User: What surface does this antibody Fv cover on its target, a Rieske (2Fe-2S) protein from Actinomadura?

Target: MTRLEGIRERLSEDPVVRVETAHGPYVVRLVGGRPVVHHALCPHRGGPLEDAYQVGGLLICAWHRSTFRARDGRTVHGPACSGLPVVPARFDGPDLVVDWPEEPSDATGA

Starting design: VH: QVQLVQSGAEVKKPGASVKVSCKAFGYTFTSYAIHWVRQAPGQGLEWVGWIFPLFDIIRYAQKFQGRVTMTRDTSISTAYMELSRLRSDDTAVYYCARLPDPGRAKEDSWGQGTMVTVSS VL: DIQMTQSPSSVSASVGDRVTIACQASQYVFSFLNWYQQRPGKAPQLLIYKAKKLNSGVPSRFSGSGSGTDFTLTINSLQPEDFATYYCQQYVDDRVTFGGGTKLEIK

Backbone model:
């Protein structure tokens, strides 16, 4: 788990916040009032998704209009073939707690 | 320059339907939602719903669910709102608009409004 | 749905006055709040977006403040063209709601 400090205040200033993490560049945005953490780059050709149009729980990449369901990253419309990585997150007071997936090499028992 | 041009005023009897058109100019029609907002005489603004023209994605205000249908024709960059089973309290000016979104869009554009009068 | 409550419903003021209009949301909307101005017989026009940011071409006498649930539009040094109706609007979820409006009238 990672704690991103002060995210609630940053989202009050700009509803789309790019963050650099140990897992790469990500975007924190609000979808229906809930925080969503997704990869910053469109899986099609790396379009910057902080610039995406946001409507109806969808994100539309500005470059080639690949369309993703924001809450889980599922591709709704190409040209992107793979989904958008989305990571579970929740507010804890002023901060955002991000649940990065476990290391894939040690998934014993689950 | 973004411009939204609406169809002309309509006079209808109770129980009829009305279909208002909104033709878009100056931007990529399929990349932005079109909102419909109405205003009864002397009253405030009331959101009716939006349509996202690239896909068949639509949201209606609960009050209008079951009576409103929003469609579009992307070949002529035109959105439509149809309201059925009209009542006298549906008398209003109906606007189409592009509104700011949480991400990219920071500007608005409004149609000129379409007066719909429902009277016996 | 998130309900938006504006106060006052109307206000009388003179040219040169400072006017403050309040908007309260029933749920937390962060800064996803717009202010619109509507002159009689005209479509609304965006005045402020993201609670605090002036739309292009809007005079600096207009300002917005607040976040979360409580928001304020302030007009410093009223001009004759500012006598209009003002609406707040939230856009934090799929369904949009407007406040009931505040009519600003000349005293």
């Amino acid at each position: 788990m990672t704690r991103l400090e002060g995210i609630r205040e940053r989202l009050s200033e700009d509803p789309v916040v790019r963050v650099e993490t140990a897992h790469g560049p990500y975007v924190v945005r609000l979808v229906g009032g809930r925080p969503v953490v997704h990869h910053a780059l469109c899986p099609h050709r790396g379009g910057p998704l902080e610039d995406a149009y946001q409507v109806g729980g969808l994100l539309i990449c500005a470059w080639h209009r690949s369309t993703f369901r924001a809450r889980d990253g599922r591709t709704v419309h190409g040209p992107a073939c793979s989904g958008l990585p989305v990571v579970p997150a929740r507010f804890d007071g002023p901060d955002l707690v991000v649940d990065w997936p476990e290391e894939p090499s040690d998934a014993t028992g689950a | 320059q973004v411009q939204l041009v609406q169809s002309g005023a309509e006079v209808k009897k109770p129980g009829a339907s009305v279909k208002v058109s909104c033709k878009a100019f100056g931007y990529t029609f399929t990349s932005y939602a079109i909102h419909w907002v109405r205003q009864a005489p002397g009253q405030g603004l009331e959101w009716v719903g939006w349509i996202f023209p690239l896909f068949d994605i639509i949201r209606y205000a609960q009050k209008f669910q079951g009576r409103v249908t929003m469609t579009r024709d992307t070949s002529i960059s035109t959105a439509y709102m149809e309201l059925s089973r009209l009542r006298s309290d549906d008398t209003a000016v109906y606007y189409c608009a592009r509104l700011p979104d949480p991400g990219r869009a920071k500007e608005d554009s409004w149609g000129q409004g379409t007066m719909v009068t429902v009277s016996s | 749905d998130i309900q938006m409550t504006q106060s006052p419903s109307s206000v009388s003021a003179s040219v040169g006055d400072r006017v403050t209009i309040a908007c309260q949301a029933s749920q937390y909307v962060f800064s996803f709040l717009n202010w619109y101005q509507q002159r009689p017989g005209k479509a609304p026009q965006l005045l402020i977006y993201k609670a605090k940011k002036l739309n292009s071409g809007v005079p600096s006498r207009f300002s917005g403040s607040g976040s979360g649930t409580d928001f304020t539009l302030t007009i410093n040094s009223l001009q004759p063209e500012d006598f209009a109706t003002y609406y707040c609007q939230q856009y934090v979820d799929d369904r949009v709601t407007f406040g009931g409006g505040t009519k600003l009238e000349i005293k």

Advisor: The heavy chain covers the strands carrying Y53, V55, I60 and R65, while the light chain lies over S12 through P15 and nearby L30. Binder residues are prefixed H: or L:, target residues have no prefix, and numbering runs sequentially along each chain. All structures and binding changes here are computed predictions, not measurements.

User: Does the L:V92I variant still hold onto the target as well as before?

Advisor: Yes, and it is predicted to hold even better. In CDR-L3, valine only grazes the loop at G32 and G33, whereas isoleucine rests against G33. Glycine leaves its backbone accessible, and the extra carbon probably helps reach it. This variant becomes the parent, the design that new mutations build on.

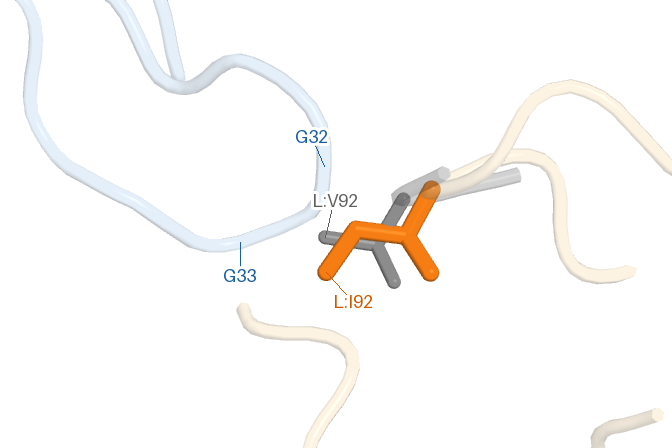
L:V92I is shown beside G32 and G33, with the old side chain gray, the new one orange and target residues blue. Here and below, any dashes link polar atoms that lie close in one sampled model; the discussion ignores those that don't recur across predictions.

User: I'm curious whether H:S31K, H:L54M and H:P102T leave the target bound more firmly than the parent does.

Advisor: No, less firmly, by prediction. In the parent, H:S31 skims Y53 and R65, H:L54 leans on R65, and H:P102 meets Q54. The variant cannot be placed reliably, so its contacts offer no explanation.

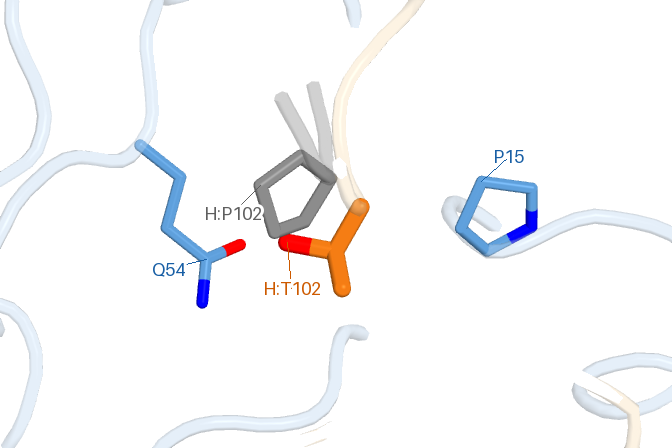
H:P102T is shown with P15 and Q54.

User: Do H:L54M, H:D101E and L:I92V reduce the binder's affinity?

Advisor: Yes, predicted affinity decreases. H:M54 stays against R65, but H:E101 in CDR-H3 loses aspartate's contact with Y53 and its hydrogen bond to the Q54 backbone. The charge is unchanged, so glutamate may simply be too long. L:I92V also undoes the earlier gain at G33, so the blame may be shared.

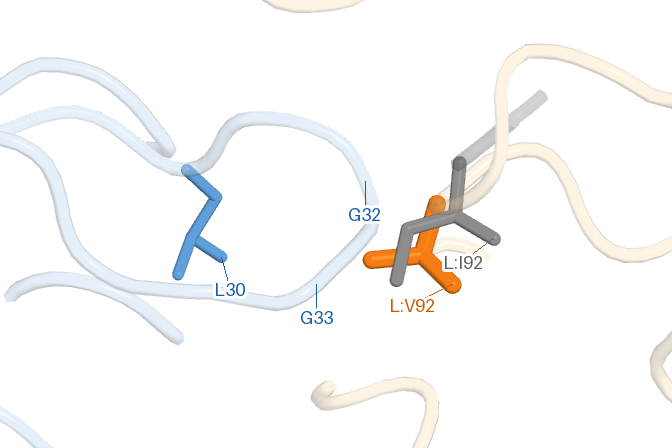
L:I92V is shown near L30, G32 and G33.

User: Is this binder improved by L:F30I, L:F32W and L:K53R?

Advisor: It appears not; predicted binding worsens greatly. The parent's CDR-L1 phenylalanines cover a nonpolar patch, L:F30 on L30, G33 and F91, and L:F32 on P15 and L30. L:K53 forms a salt bridge with D14. Replacing both rings may spoil the fit, but the variant's position is too uncertain to tell.

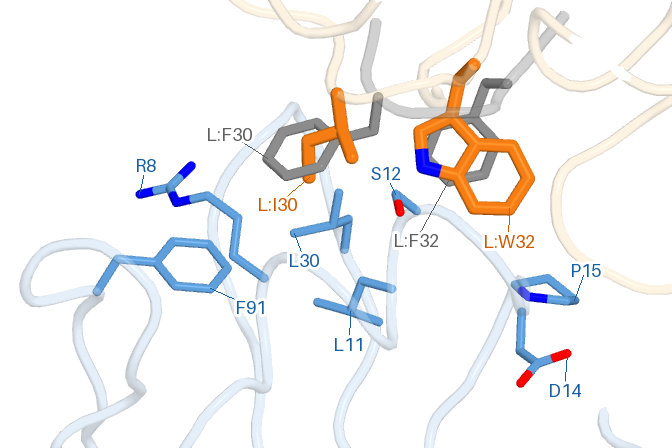
L:F30I and L:F32W are shown with P15, L30 and F91.

User: Would you expect H:A33V, H:L54M and H:P102T to loosen the hold?

Advisor: No, they tighten the modelled hold. H:V33 gives up a backbone hydrogen bond to Y53, but H:S31 now hydrogen-bonds to that tyrosine, and the flexible H:M54 reaches it as well as R65. H:T102 trades proline's contact with Q54 for P15. The second trial shares two of these mutations, which suggests that H:S31K hurts, H:A33V helps, or both. All three mutations here enter the parent.

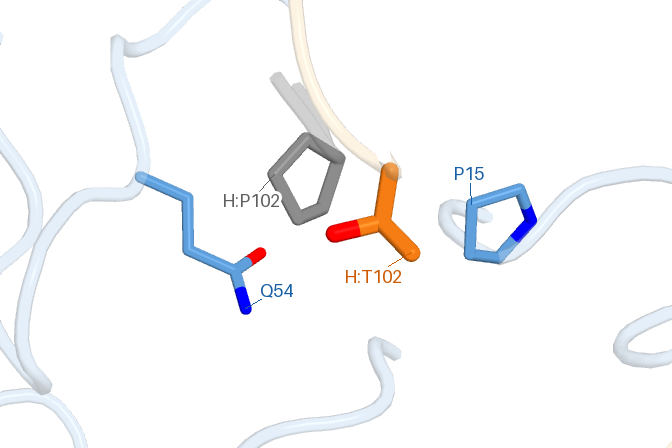
H:P102T appears alongside P15 and Q54.

User: With H:S31V, H:F52W and H:T102Y, does the binder hold on as well as before?

Advisor: No, it is predicted to hold far less well. Valine lacks serine's hydroxyl and loses the hydrogen bond to Y53. In CDR-H2, H:W52 keeps V55 and I60 but leaves Y53, as does H:M54. H:Y102 touches Q54 as well as P15, which apparently cannot make up for the losses around Y53.

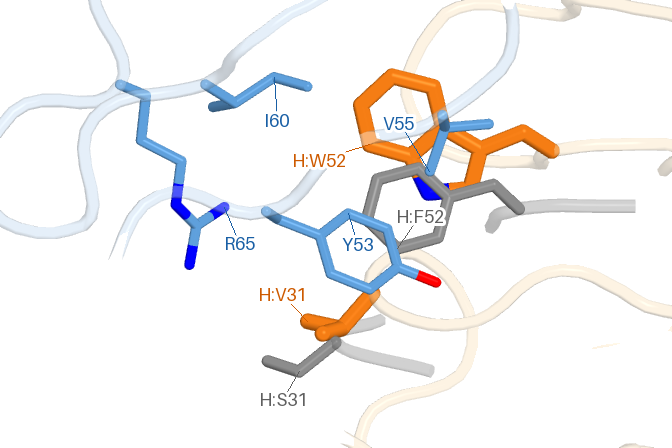
H:F52W and H:S31V are shown with Y53, V55, I60 and R65.

User: Do H:S31K, H:K106P and L:F32Y leave the target more firmly bound?

Advisor: No, less firmly in the prediction. L:Y32 keeps the ring's contacts and adds a hydrogen bond to the L11 backbone. However, H:K31 loses the bond to Y53, and H:R104 loses its bond to the D51 backbone, which may outweigh that gain. Neither H:K106 nor H:P106 steadily touches the target, though proline could reshape the loop.

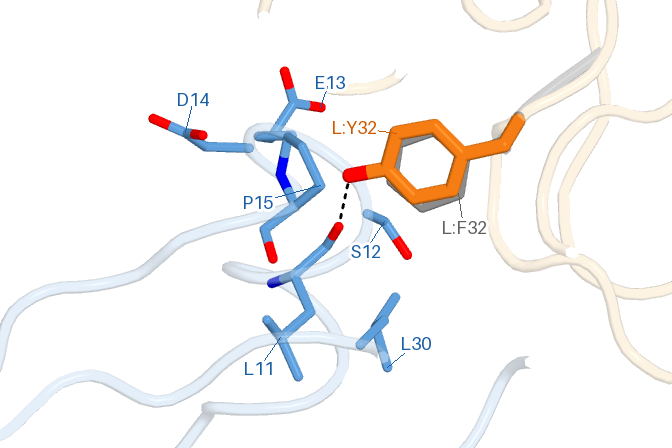
L:F32Y is shown with L11, S12, P15 and L30.

User: Do H:R104L, L:F30S and L:S31H reduce affinity?

Advisor: Yes, computed affinity falls sharply, and no dependable complex emerges. In the parent, H:R104 bonds to the D51 backbone and lies against Y53, L:F30 covers S12, L30 and F91, and L:S31 touches S12. Leucine's side chain cannot donate a hydrogen bond, and serine cannot fill a ring's space, so either could contribute.

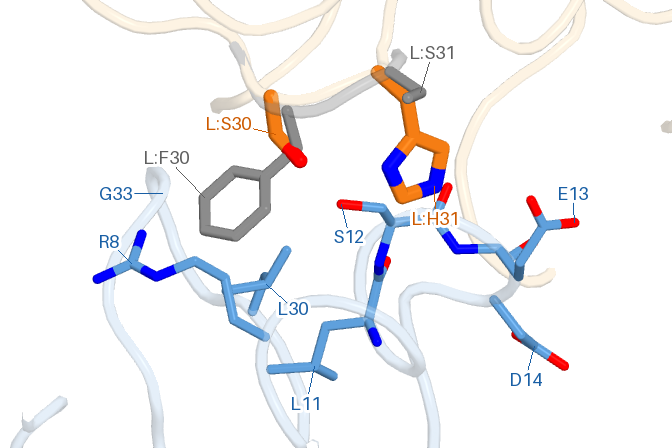
L:F30S and L:S31H are laid onto the earlier design's pose, near L11, S12, E13 and L30.

User: Is the binder improved by H:T30W, H:S31W and L:F30N?

Advisor: It appears not; modelled binding is much worse. Bulky tryptophans replace small CDR-H1 residues beside R65 and Y53, and polar asparagine replaces the ring on L30 and F91. Crowding and lost nonpolar contact are plausible causes, but there is no trustworthy structure to check them against.

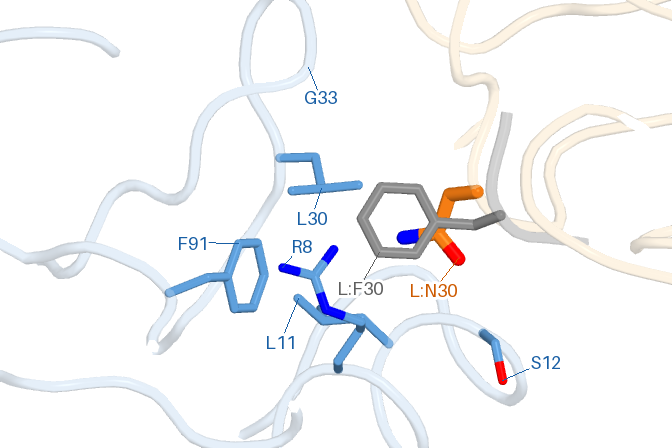
L:F30N is shown with S12, L30, G33 and F91.

User: Would you expect H:T102S, L:K53R and L:I92F to loosen the hold?

Advisor: Yes, the predicted hold loosens greatly. The parent has H:T102 against P15, L:K53 in a salt bridge with E13, and L:I92 against G33. Phenylalanine may be too large beside that loop, but the variant's placement is unresolved and no mutation can be singled out.

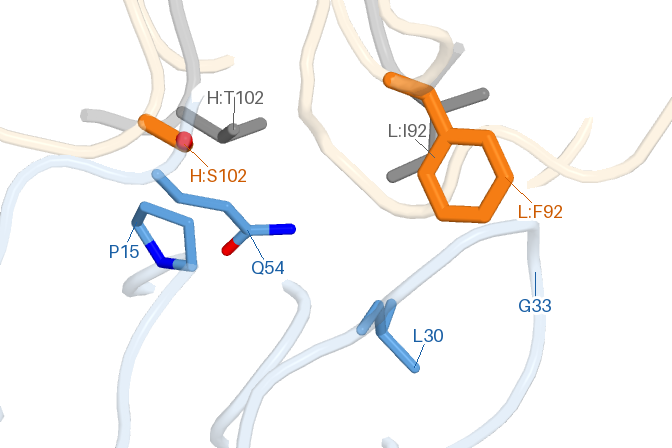
L:I92F and H:T102S are shown with P15, L30, G33 and Q54.

User: Does a variant with H:S31H, H:R104Y and L:D94S hold on as well as the parent?

Advisor: No, it is expected to hold far less well. H:H31 hydrogen-bonds to R65 instead of Y53. H:Y104 lies against A52 and Y53 but lacks arginine's bond to the D51 backbone, and L:S94 only brushes G56, where aspartate sits snugly. The new contacts seem poor substitutes for the old.

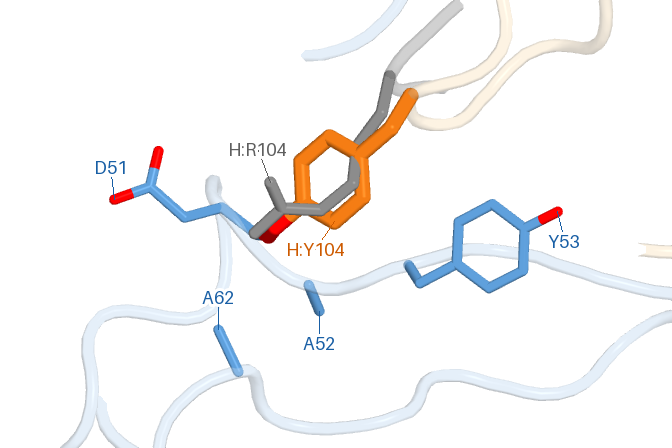
H:R104Y is shown with D51, A52, Y53 and A62.

User: I'd like to know whether H:T30A, H:I57F and L:I92T give firmer binding.

Advisor: No, predicted binding is much weaker. In the parent, H:T30 hardly reaches R65, while H:I57 meets V55 and L:I92 meets G33. Swapping these isoleucines for a larger ring and a smaller polar group may disturb both contacts, although the variant has no reliable bound arrangement.

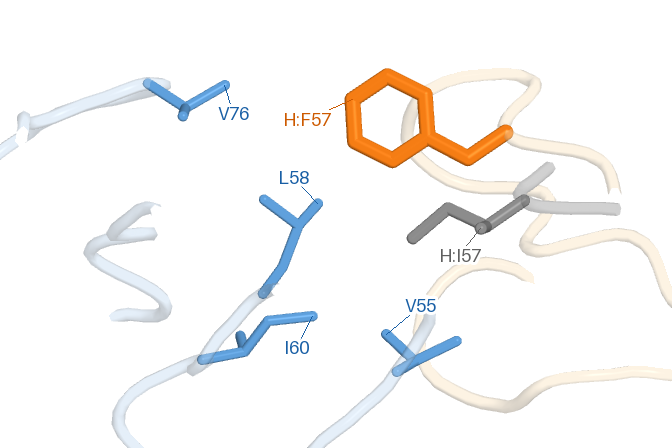
H:I57F is shown with V55, L58, I60 and V76.

User: Do H:F55L, H:G103T and L:F32L reduce affinity?

Advisor: No, predicted affinity increases. H:L55 keeps I60 but leaves R65, and H:T103 adds faint contact with R29 and A52 through Q54. L:L32 keeps P15 while releasing L11, S12 and L30, and L:F30 picks up L11. The smaller, still nonpolar leucines may let their neighbours settle, though the contacts alone do not explain the gain. All three join the parent.

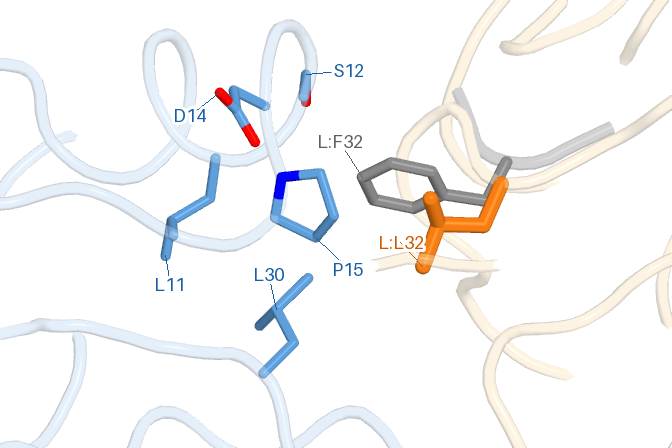
L:F32L is shown with L11, S12, P15 and L30.

User: Is the binder improved by H:P100A?

Advisor: It appears not; computed binding worsens. Neither residue makes lasting contact with the target, and the variant even gains contacts with Y53 and I60 elsewhere, so contacts do not explain this. Proline's rigidity may help shape CDR-H3.

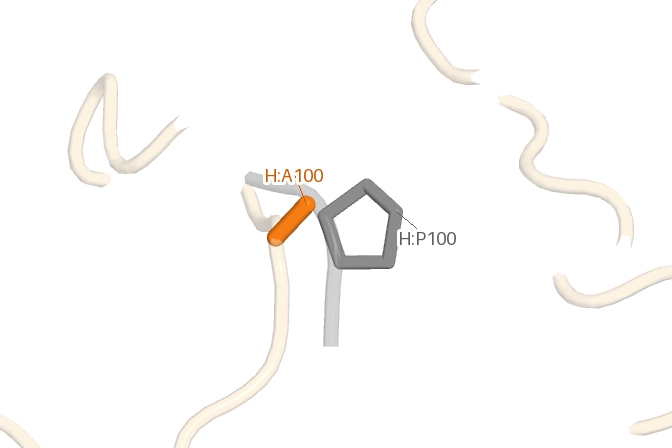
H:P100A is shown with no target residue close enough to draw.

User: Would you expect H:R104S, L:S31L and L:I92V to loosen the hold?

Advisor: Yes, the modelled hold is far looser. The short H:S104 loses both D51 and Y53. L:L31 touches S12 and E13 but forfeits serine's hydrogen bond to the S12 backbone. L:V92 makes a backbone-to-backbone bond with G33, apparently too little to compensate.

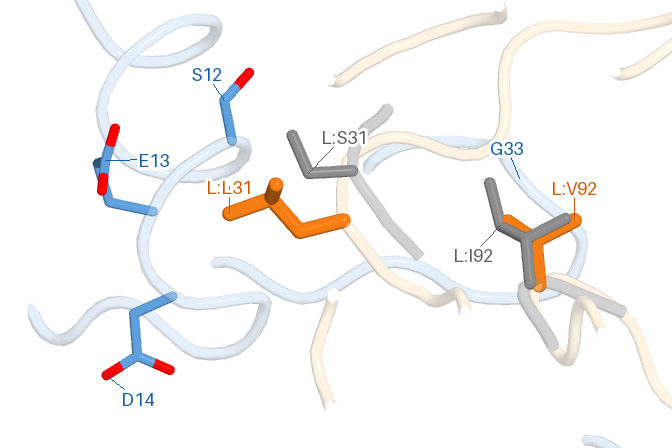
L:S31L and L:I92V are shown with S12, E13, D14 and G33.

User: Does the L:D93T variant still hold on as well as before?

Advisor: Yes, about as well, by prediction. Threonine settles against G32, which aspartate only grazes, but the closer contact brings no clear benefit. The parent keeps L:D93.

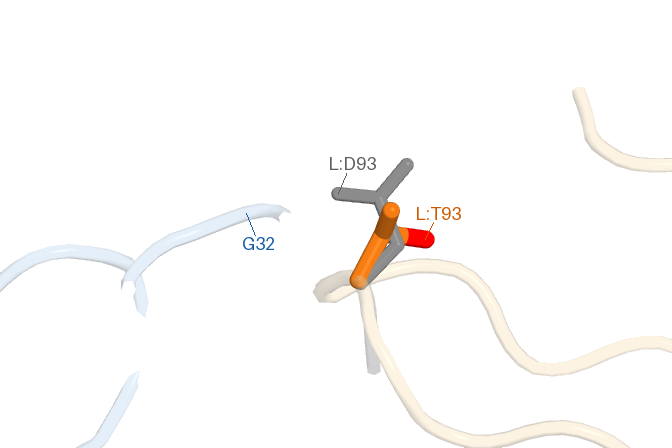
L:D93T is shown beside G32.

User: Which design comes out best overall?

Advisor: It carries H:A33V, H:L54M, H:F55L, H:P102T, H:G103T, L:F32L and L:V92I. Its predicted binding is far better than the starting design's, with moderate confidence in the interface.

Final design: VH: QVQLVQSGAEVKKPGASVKVSCKAFGYTFTSYVIHWVRQAPGQGLEWVGWIFPMLDIIRYAQKFQGRVTMTRDTSISTAYMELSRLRSDDTAVYYCARLPDTTRAKEDSWGQGTMVTVSS VL: DIQMTQSPSSVSASVGDRVTIACQASQYVFSLLNWYQQRPGKAPQLLIYKAKKLNSGVPSRFSGSGSGTDFTLTINSLQPEDFATYYCQQYIDDRVTFGGGTKLEIK

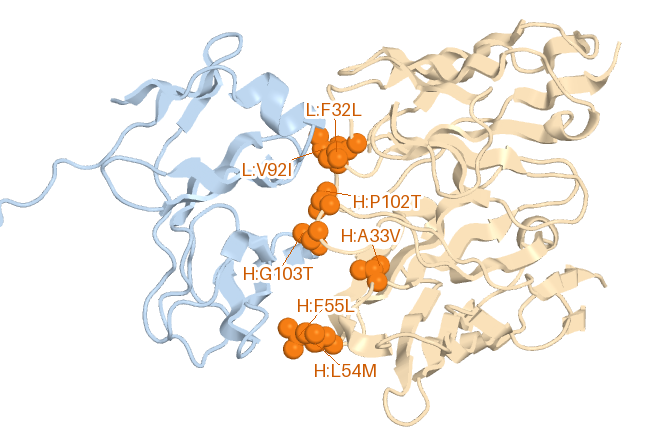
The final complex shows the target in pale blue and the binder in pale orange, with mutated side chains as orange spheres.

User: What does this target want from a binder?

Advisor: The predictions favor surrounding Y53 with a small hydrogen-bonding H:S31, an aromatic H:F52, a flexible H:M54 and a long H:R104 that also bonds to the D51 backbone. Nonpolar H:W50, H:L55 and H:I57 cover the neighbouring V55 and I60, and H:P100 probably supports CDR-H3. In the light chain, they favor a ring at L:F30 over L30 and F91, a hydroxyl at L:S31 for the S12 backbone, and isoleucine at L:I92 against G33. The modestly sized L:L32 and H:T102 suffice at P15.

They disfavor enlarging H:S31, lengthening H:D101, and replacing H:P100, H:R104 or L:F30. Only the preferences for L:I92 and H:P100 rest on single mutations; the others are inferred from modelled contacts and from trials that change several residues together.